Side-chain chemistry at a nanobody interface with an Asp23/Gls24 protein

A largely helical surface that mixes charged and hydrophobic side chains poses a double problem: a binder must cover the nonpolar groups while compensating any charges that it strips of water. The target here, an Asp23/Gls24 family envelope stress response protein from Mycoplasmatota, presents such a surface to a nanobody of 126 residues. All structures and binding effects described here are computed predictions, not measurements.

Target sequence: MNEKKSFVLDLFIDAIKTSPGIKEIIGLEENYDKDKKEDKLNVEYINNAWDLSVSLIILKNANCKDILNSISSLLNYRFKQEKLKLGKINIYIEGISND

Starting nanobody: QVQLVESGGGLVQAGGSLRLSCAVSGRTFSVRTVGWFRQAPGKEREFVAGINLIRDRTYVADSAKGRFTISRDNAKNSVYLQMDSLKPEDTALYYCAASQLPFRGPPTEESDYDYWGQGTQVTVSS

Modelled complex:
């Protein structure tokens, strides 16, 4: 399960990093207290599906609908490819930043 | 398209060191995993080491653990295999391979890799 969870987390992070308009993935940085920040970036197997949660800082001119569509589309594609069931995707916009 | 070019192979005495390089070109932004494989004469190709480029997680085969280290240099689009304490048994043709996906577990399966280099020969003399 730890390897599968790590793989799902990597798929999620990859989808987020591929989406334009994202400044920061909260809880991903090395100097973060991961005990306090794990709730900000998380994947969890619940009810036979993978629920994904992330908190983001986005760029000033970012389009939130485009971000959600980009992340969702790539995740749906990759999950189908890997025969994983995608559950809820929770994306929290915690801030907006200039470049 | 992704192209892989291995370099750094050669002849070295037992106990010596070599560093192999895998230069990645083309659509480098699509590469998520790089692995090193080797094939000795008369043997099947086997996994040596791999690196997940999402979070820089590395895996090393048991036969190479403690002796080989895999790393990357993003600025040069290159992945390195540092081979220390070389043995004659390490003599093989070494291949670099790349995948568009992060690994699901230990990255040992050849079928999970989309792109392959042509190989670089490592010969370890006694």

Numbering runs sequentially along each chain and follows no antibody scheme. Each design is made from, and compared with, the best one so far, called the working design.

The first design carries I54K in CDR2, and predicted binding moves sharply downward. The isoleucine rests against target D10, I13 and D14, whereas the variant cannot be placed reliably. Although lysine might seem suited to the aspartates, the position probably needs a branched hydrocarbon against the helix.

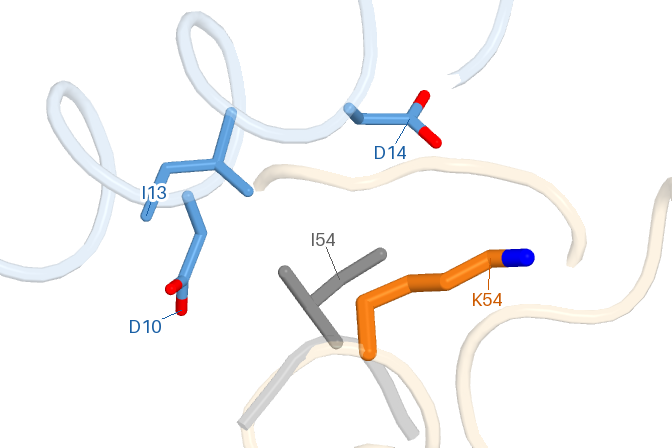
I54K laid onto the earlier pose beside target D10, I13 and D14, with the old side chain gray, the new one orange and target residues blue. These views use one predicted model apiece and draw its polar contacts as dashes; the text counts only contacts that most of the models share.

Under R57K/L101R/G105D, the interface is predicted to become much weaker. Beforehand, binder R57 hydrogen-bonds to target S6 and pairs with D10, binder L101 lies against target R78, and binder G105 grazes target E3. No dependable pose emerges afterward. Like charges near R78 and E3 could be responsible, but the mutations are not separated here.

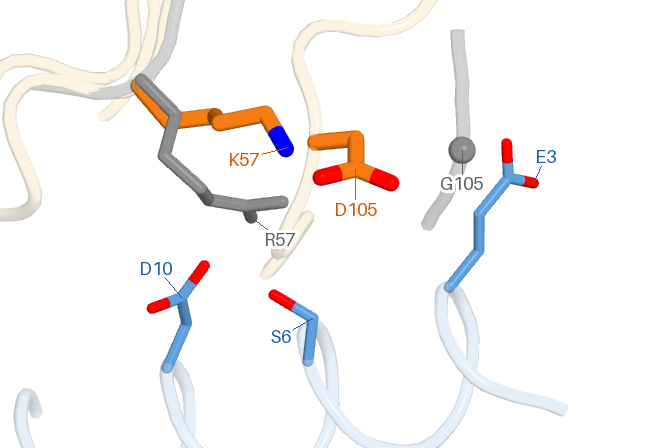
R57K and G105D laid onto the earlier pose, with target E3, S6 and D10.

If the binder takes on F103Y in CDR3, its engagement is expected to be severely impaired. The phenylalanine only brushes target F7, and that marginal contact does not explain why an added hydroxyl leaves the variant without a credible pose.

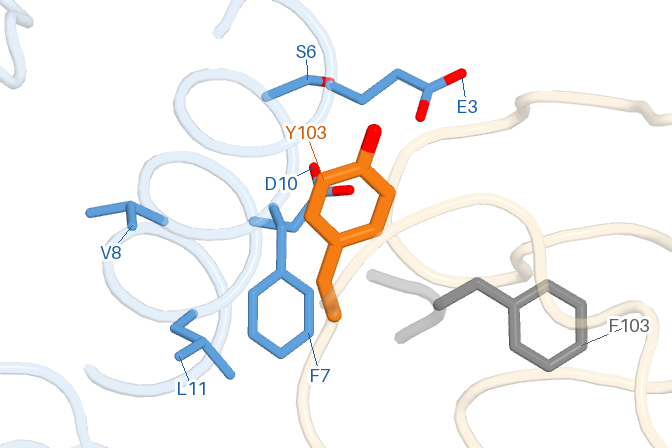
F103Y laid onto the earlier pose, with target F7 and its neighbors.

In the L101R variant, predicted recognition of the target is far poorer. The leucine packs against target R78, so an arginine would plausibly bring positive charges together, although its placement is uncertain. This mutation alone suffices for a large loss like that of the earlier triple mutant.

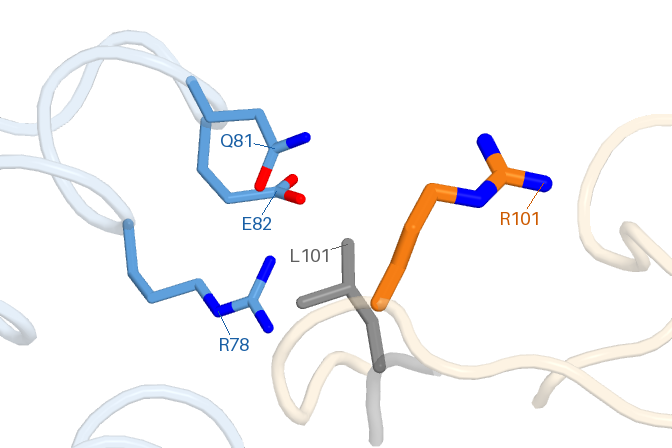
L101R laid onto the earlier pose, with target R78, Q81 and E82.

Carrying R32K/D56G/P102I, the modelled complex appears more stable, and this becomes the working design. Binder K32 preserves the packing and salt bridge with target D14, while position 56 has no steady contact before or after. Binder I102 covers target F7, D10 and L11, as proline does, and adds a backbone hydrogen bond to R78. Binder R104 also gains a hydrogen bond to the backbone of target E82. Better hydrophobic fit or removal of an acid near an acidic surface may help, but no single mutation can be credited.

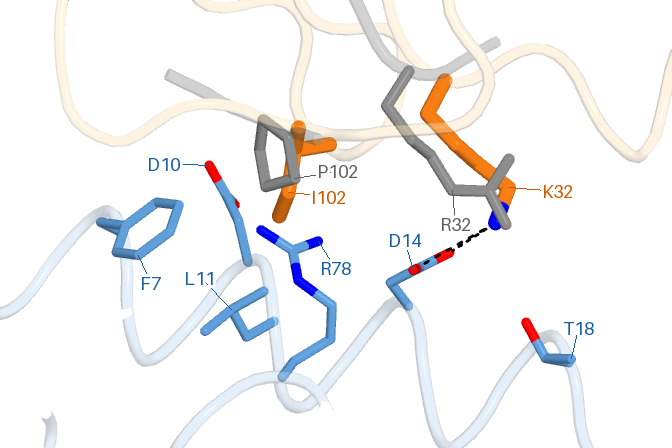
P102I and R32K, with target F7, D10, L11, D14, T18 and R78.

Predicted engagement by the R57S/S99T/F103R variant intensifies, and these mutations are also carried forward. Binder R57, by now only skimming target E3 and S6, gives way to a serine without steady contact. Position 99 has no lasting partner, and position 103 still only brushes target F7. Binder I54 gains a backbone hydrogen bond to target K17, while binder R55 loses its bond to the target S6 backbone and binder I102 its contacts with target D10 and R78. This exchange does not clearly explain the gain.

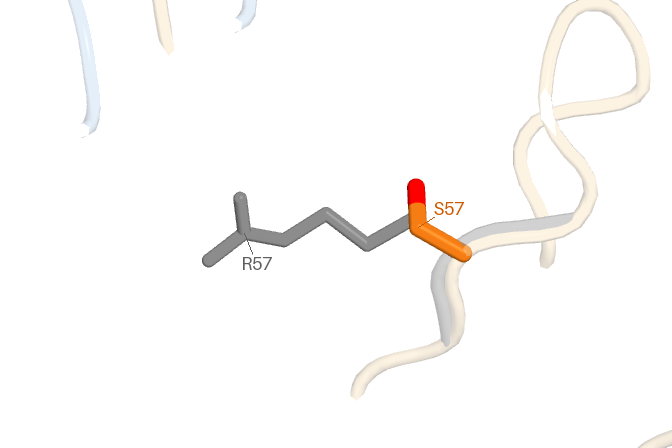
R57S, with the old binder laid onto the new pose and no target residue close enough to draw.

For R104K, the direction of predicted binding is upward, and the variant becomes the working design. Lysine keeps the packing on target F7 and the salt bridge with E82 but gives up the bond to the E82 backbone. In CDR2, binder R55 regains its bond to the target S6 backbone and adds packing and a backbone-to-backbone hydrogen bond with target Y32. The smaller cation in CDR3 may let the other loop seat more closely.

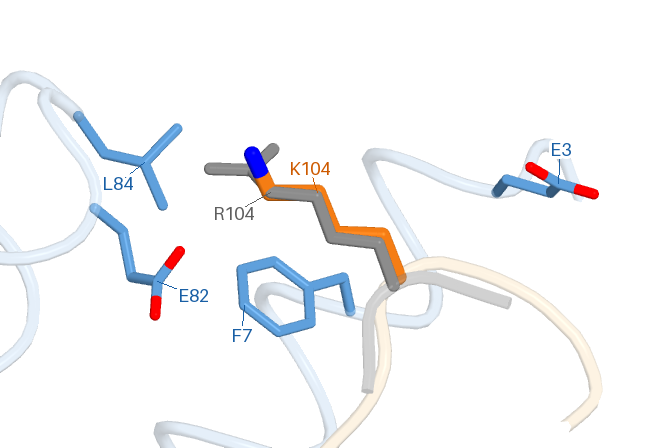
R104K, with target E3, F7, E82 and L84.

Under F29D/K104R/P107A, the interface is expected to become weaker. Aspartate at binder position 29 forfeits the ring's packing on target T18, while position 107 has no steady contact in either form. The restored arginine recovers its bond to the target E82 backbone, but binder R55 loses its contacts with target S6 and its backbone bond to Y32, largely reversing the previous trade.

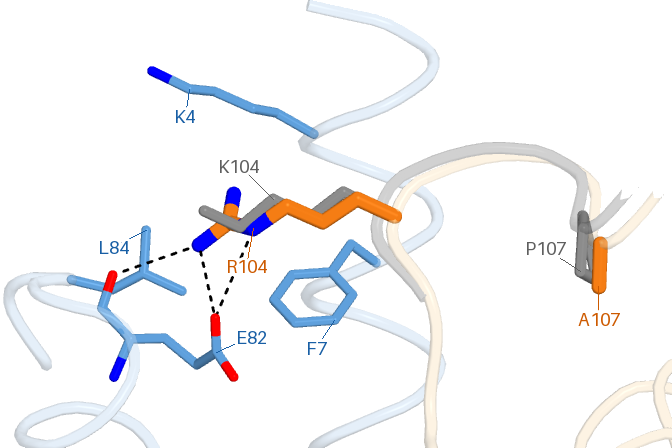
K104R and P107A, with target K4, F7, E82 and L84.

If the binder takes on F29Y in CDR1, its engagement is predicted to be greatly impaired. Tyrosine does not maintain the packing on target T18, and binder L53 and R55 lose their contacts with target K17 and S6, respectively. Since aspartate also loses the T18 contact, the position seems to prefer a wholly nonpolar side chain.

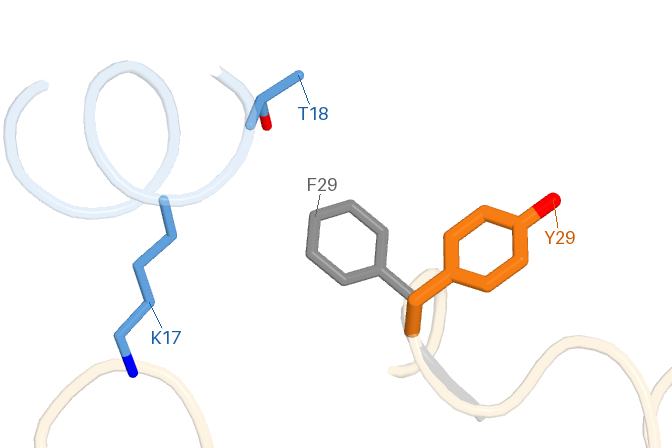
F29Y, with target K17 and T18.

In the G105N variant, computed recognition is much poorer. Either residue scarcely reaches target E3, and the differences arise elsewhere. Binder K32 and I54 gain packing on target D14, and binder R55 exchanges packing on target S6 for a hydrogen bond, but the backbone bonds from CDR2 to target K17 and Y32 disappear. Glycine may permit a CDR3 conformation on which the wider fit depends.

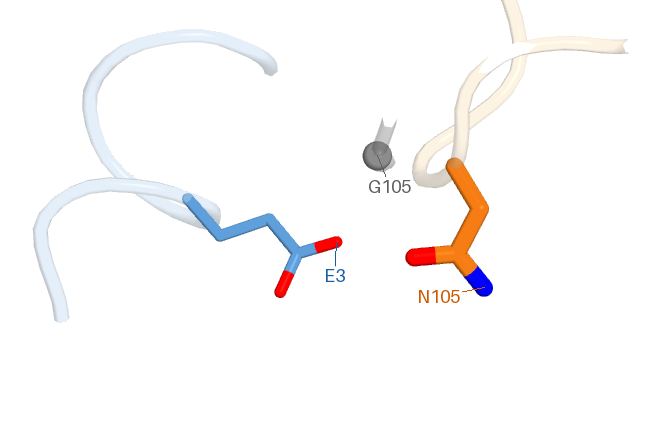
G105N, with target E3.

Carrying N52D, the complex is predicted to be far less stable than the working design. The binder's asparagine hydrogen-bonds to target D10, and the variant has no trustworthy pose. Aspartate is similar in shape but replaces a hydrogen-bond donor with a negative charge, which probably repels D10.

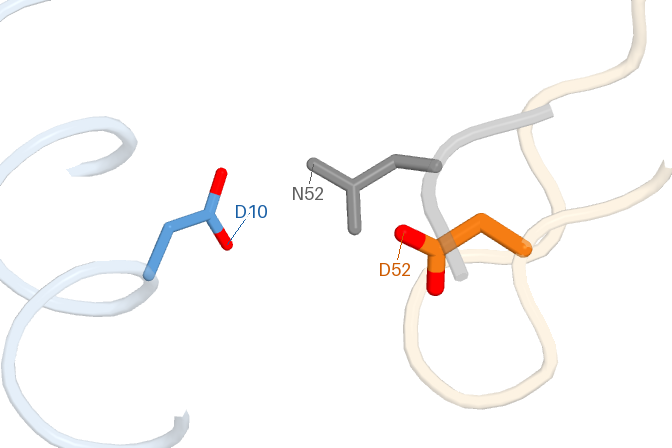
N52D, with target D10.

Modelled engagement by the S57P variant wanes. In the current working design, binder S57 hydrogen-bonds to target D33, an interaction that proline loses. Binder R55 also loses its S6 contacts and its backbone bond to Y32 on the target, and new packing against target D14 and L28 does not compensate. Proline may both remove a donor and constrain the CDR2 turn.

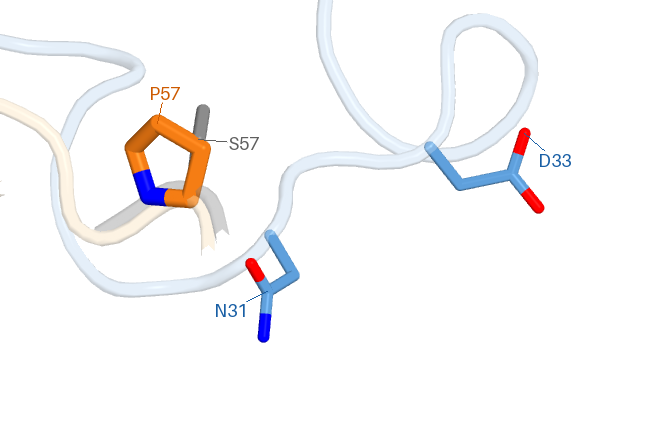
S57P, with target N31 and D33.

With Q100E/L101R/K104R, predicted binding moves downward. Binder positions 100 and 101 now lack steady contacts before and after mutation, and R104 meets target F7 and E82 much as lysine does. Binder R55 again loses its hold on target S6 and its backbone bond to Y32. This recurrence is consistent with a cost of arginine at 104, though the other mutations may contribute.

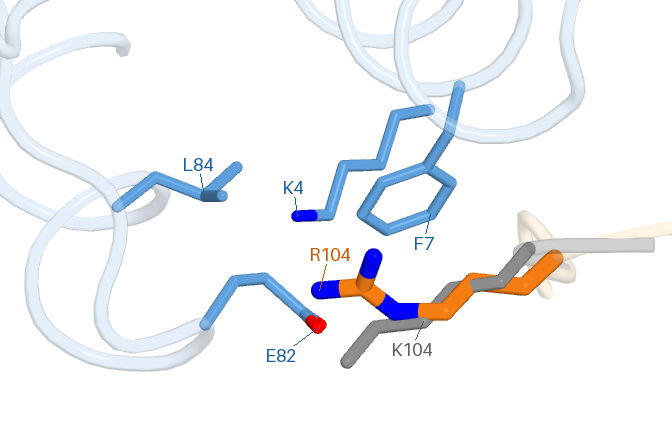
K104R, with target K4, F7, E82 and L84.

Under R55L, the interface is predicted to become far weaker. The binder's arginine packs against target S6, L9 and Y32, forms salt bridges with D10 and D33, and hydrogen-bonds to the backbones of S6 and Y32. Leucine offers hydrocarbon but neither the reach nor the charge to join those acids, which may be why no reliable pose is found.

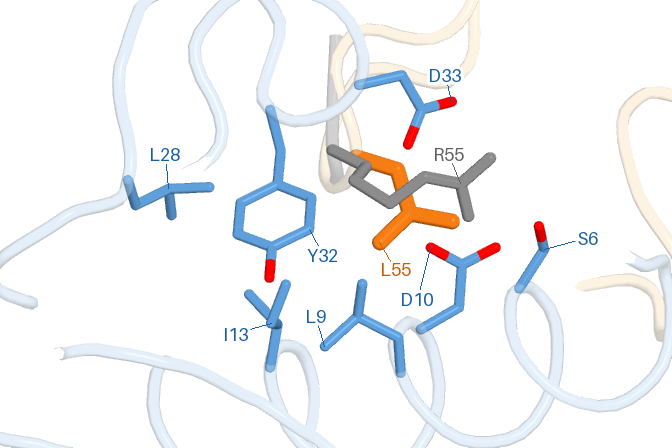
R55L laid onto the earlier pose, with target residues including S6, L9, D10, Y32 and D33.

If the binder takes on L53Y/G56F/I102V, its engagement is expected to suffer greatly. Position 53 loses its backbone bond to target K17, and position 56 trades a backbone bond to target N31 for packing on E30. Binder R55 parts from target Y32, although packing on target D14 increases. Valine keeps the isoleucine's packing partners and adds a backbone bond to target R78, so the bulky CDR2 substitutions are the likelier cause, though neither is isolated.

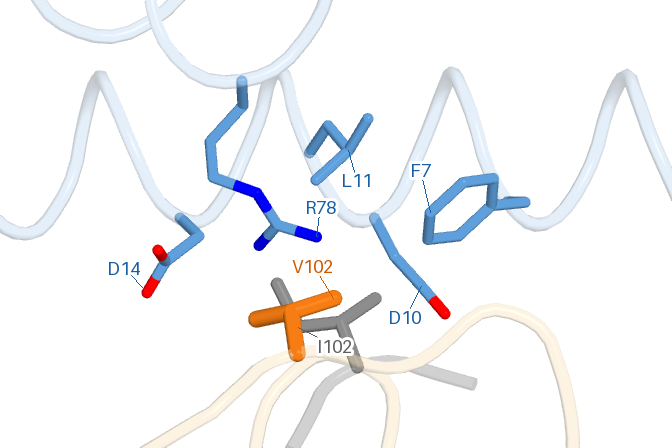
I102V, with target F7, D10, L11, D14 and R78.

In the N52L variant, predicted recognition is far poorer. The hydrogen bond to target D10 gives way to a glancing contact. Despite added packing on target D14 and K17, binder L53 loses its bond to K17 and binder R55 its contacts with target S6. Together with N52D, this suggests that position 52 needs a hydrogen-bond donor, and that similar size is insufficient.

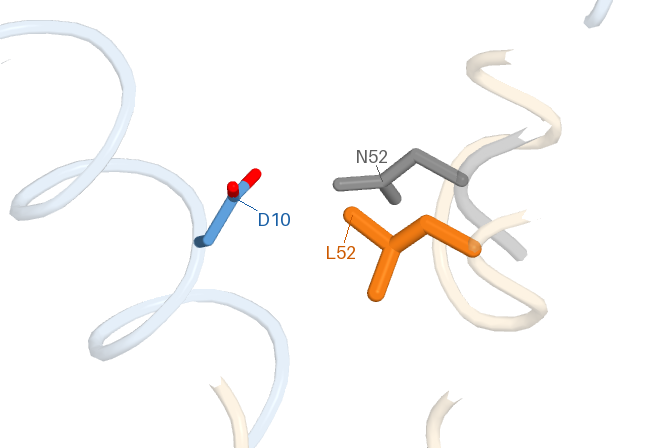
N52L, with target D10.

Carrying K104Q/G105L/P106S, the modelled complex appears much less stable. In the working design, binder K104 lies against target F7 and pairs with E82, while binder G105 and P106 only graze target E3. The variant cannot be positioned with confidence. Loss of the charge and a reshaped glycine-proline segment are both plausible causes.

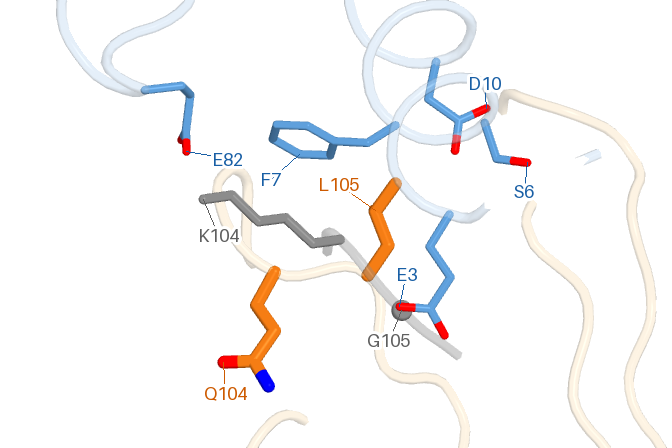
K104Q and G105L laid onto the earlier pose, with target E3, S6, F7, D10 and E82.

The best design overall is therefore R32K/D56G/R57S/S99T/P102I/F103R/R104K. It is predicted to bind far better than the starting nanobody, and its interface is modelled with confidence.

Final sequence: QVQLVESGGGLVQAGGSLRLSCAVSGRTFSVKTVGWFRQAPGKEREFVAGINLIRGSTYVADSAKGRFTISRDNAKNSVYLQMDSLKPEDTALYYCAATQLIRKGPPTEESDYDYWGQGTQVTVSS

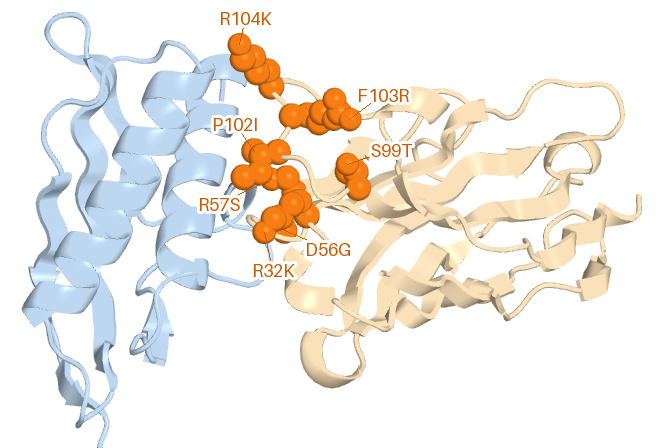
The whole final complex, with the target pale blue, the binder pale orange and side chains that differ from the start as orange spheres.

The predictions favor a binder that meets this target's acids with cations and hydrogen-bond donors. Binder R55 spans target D10 and D33, binder N52 and S57 hydrogen-bond to D10 and D33 respectively, and binder K32 and K104 pair with target D14 and E82, with lysine preferred to arginine at 104. Between these polar contacts the predictions favor nonpolar side chains: binder I54 against target D10 and I13, binder I102 across target F7, D10, L11 and D14, and binder F29 against target T18. Backbone hydrogen bonds from CDR2 to target K17, N31 and Y32, and a bond from framework R72 to the target E30 backbone, complete the interface.

The same predictions disfavor an acid or leucine at binder position 52, lysine at 54, leucine at 55, proline at 57, and tyrosine in place of phenylalanine at 29 or 103. Arginine at 101 is costly at least in the starting design. Glycine is best retained at 105 and, less certainly, at 56. Because mutations in CDR1 and CDR3 repeatedly coincide with lost CDR2 contacts, a substitution is best judged by how the whole modelled interface responds, particularly around binder R55.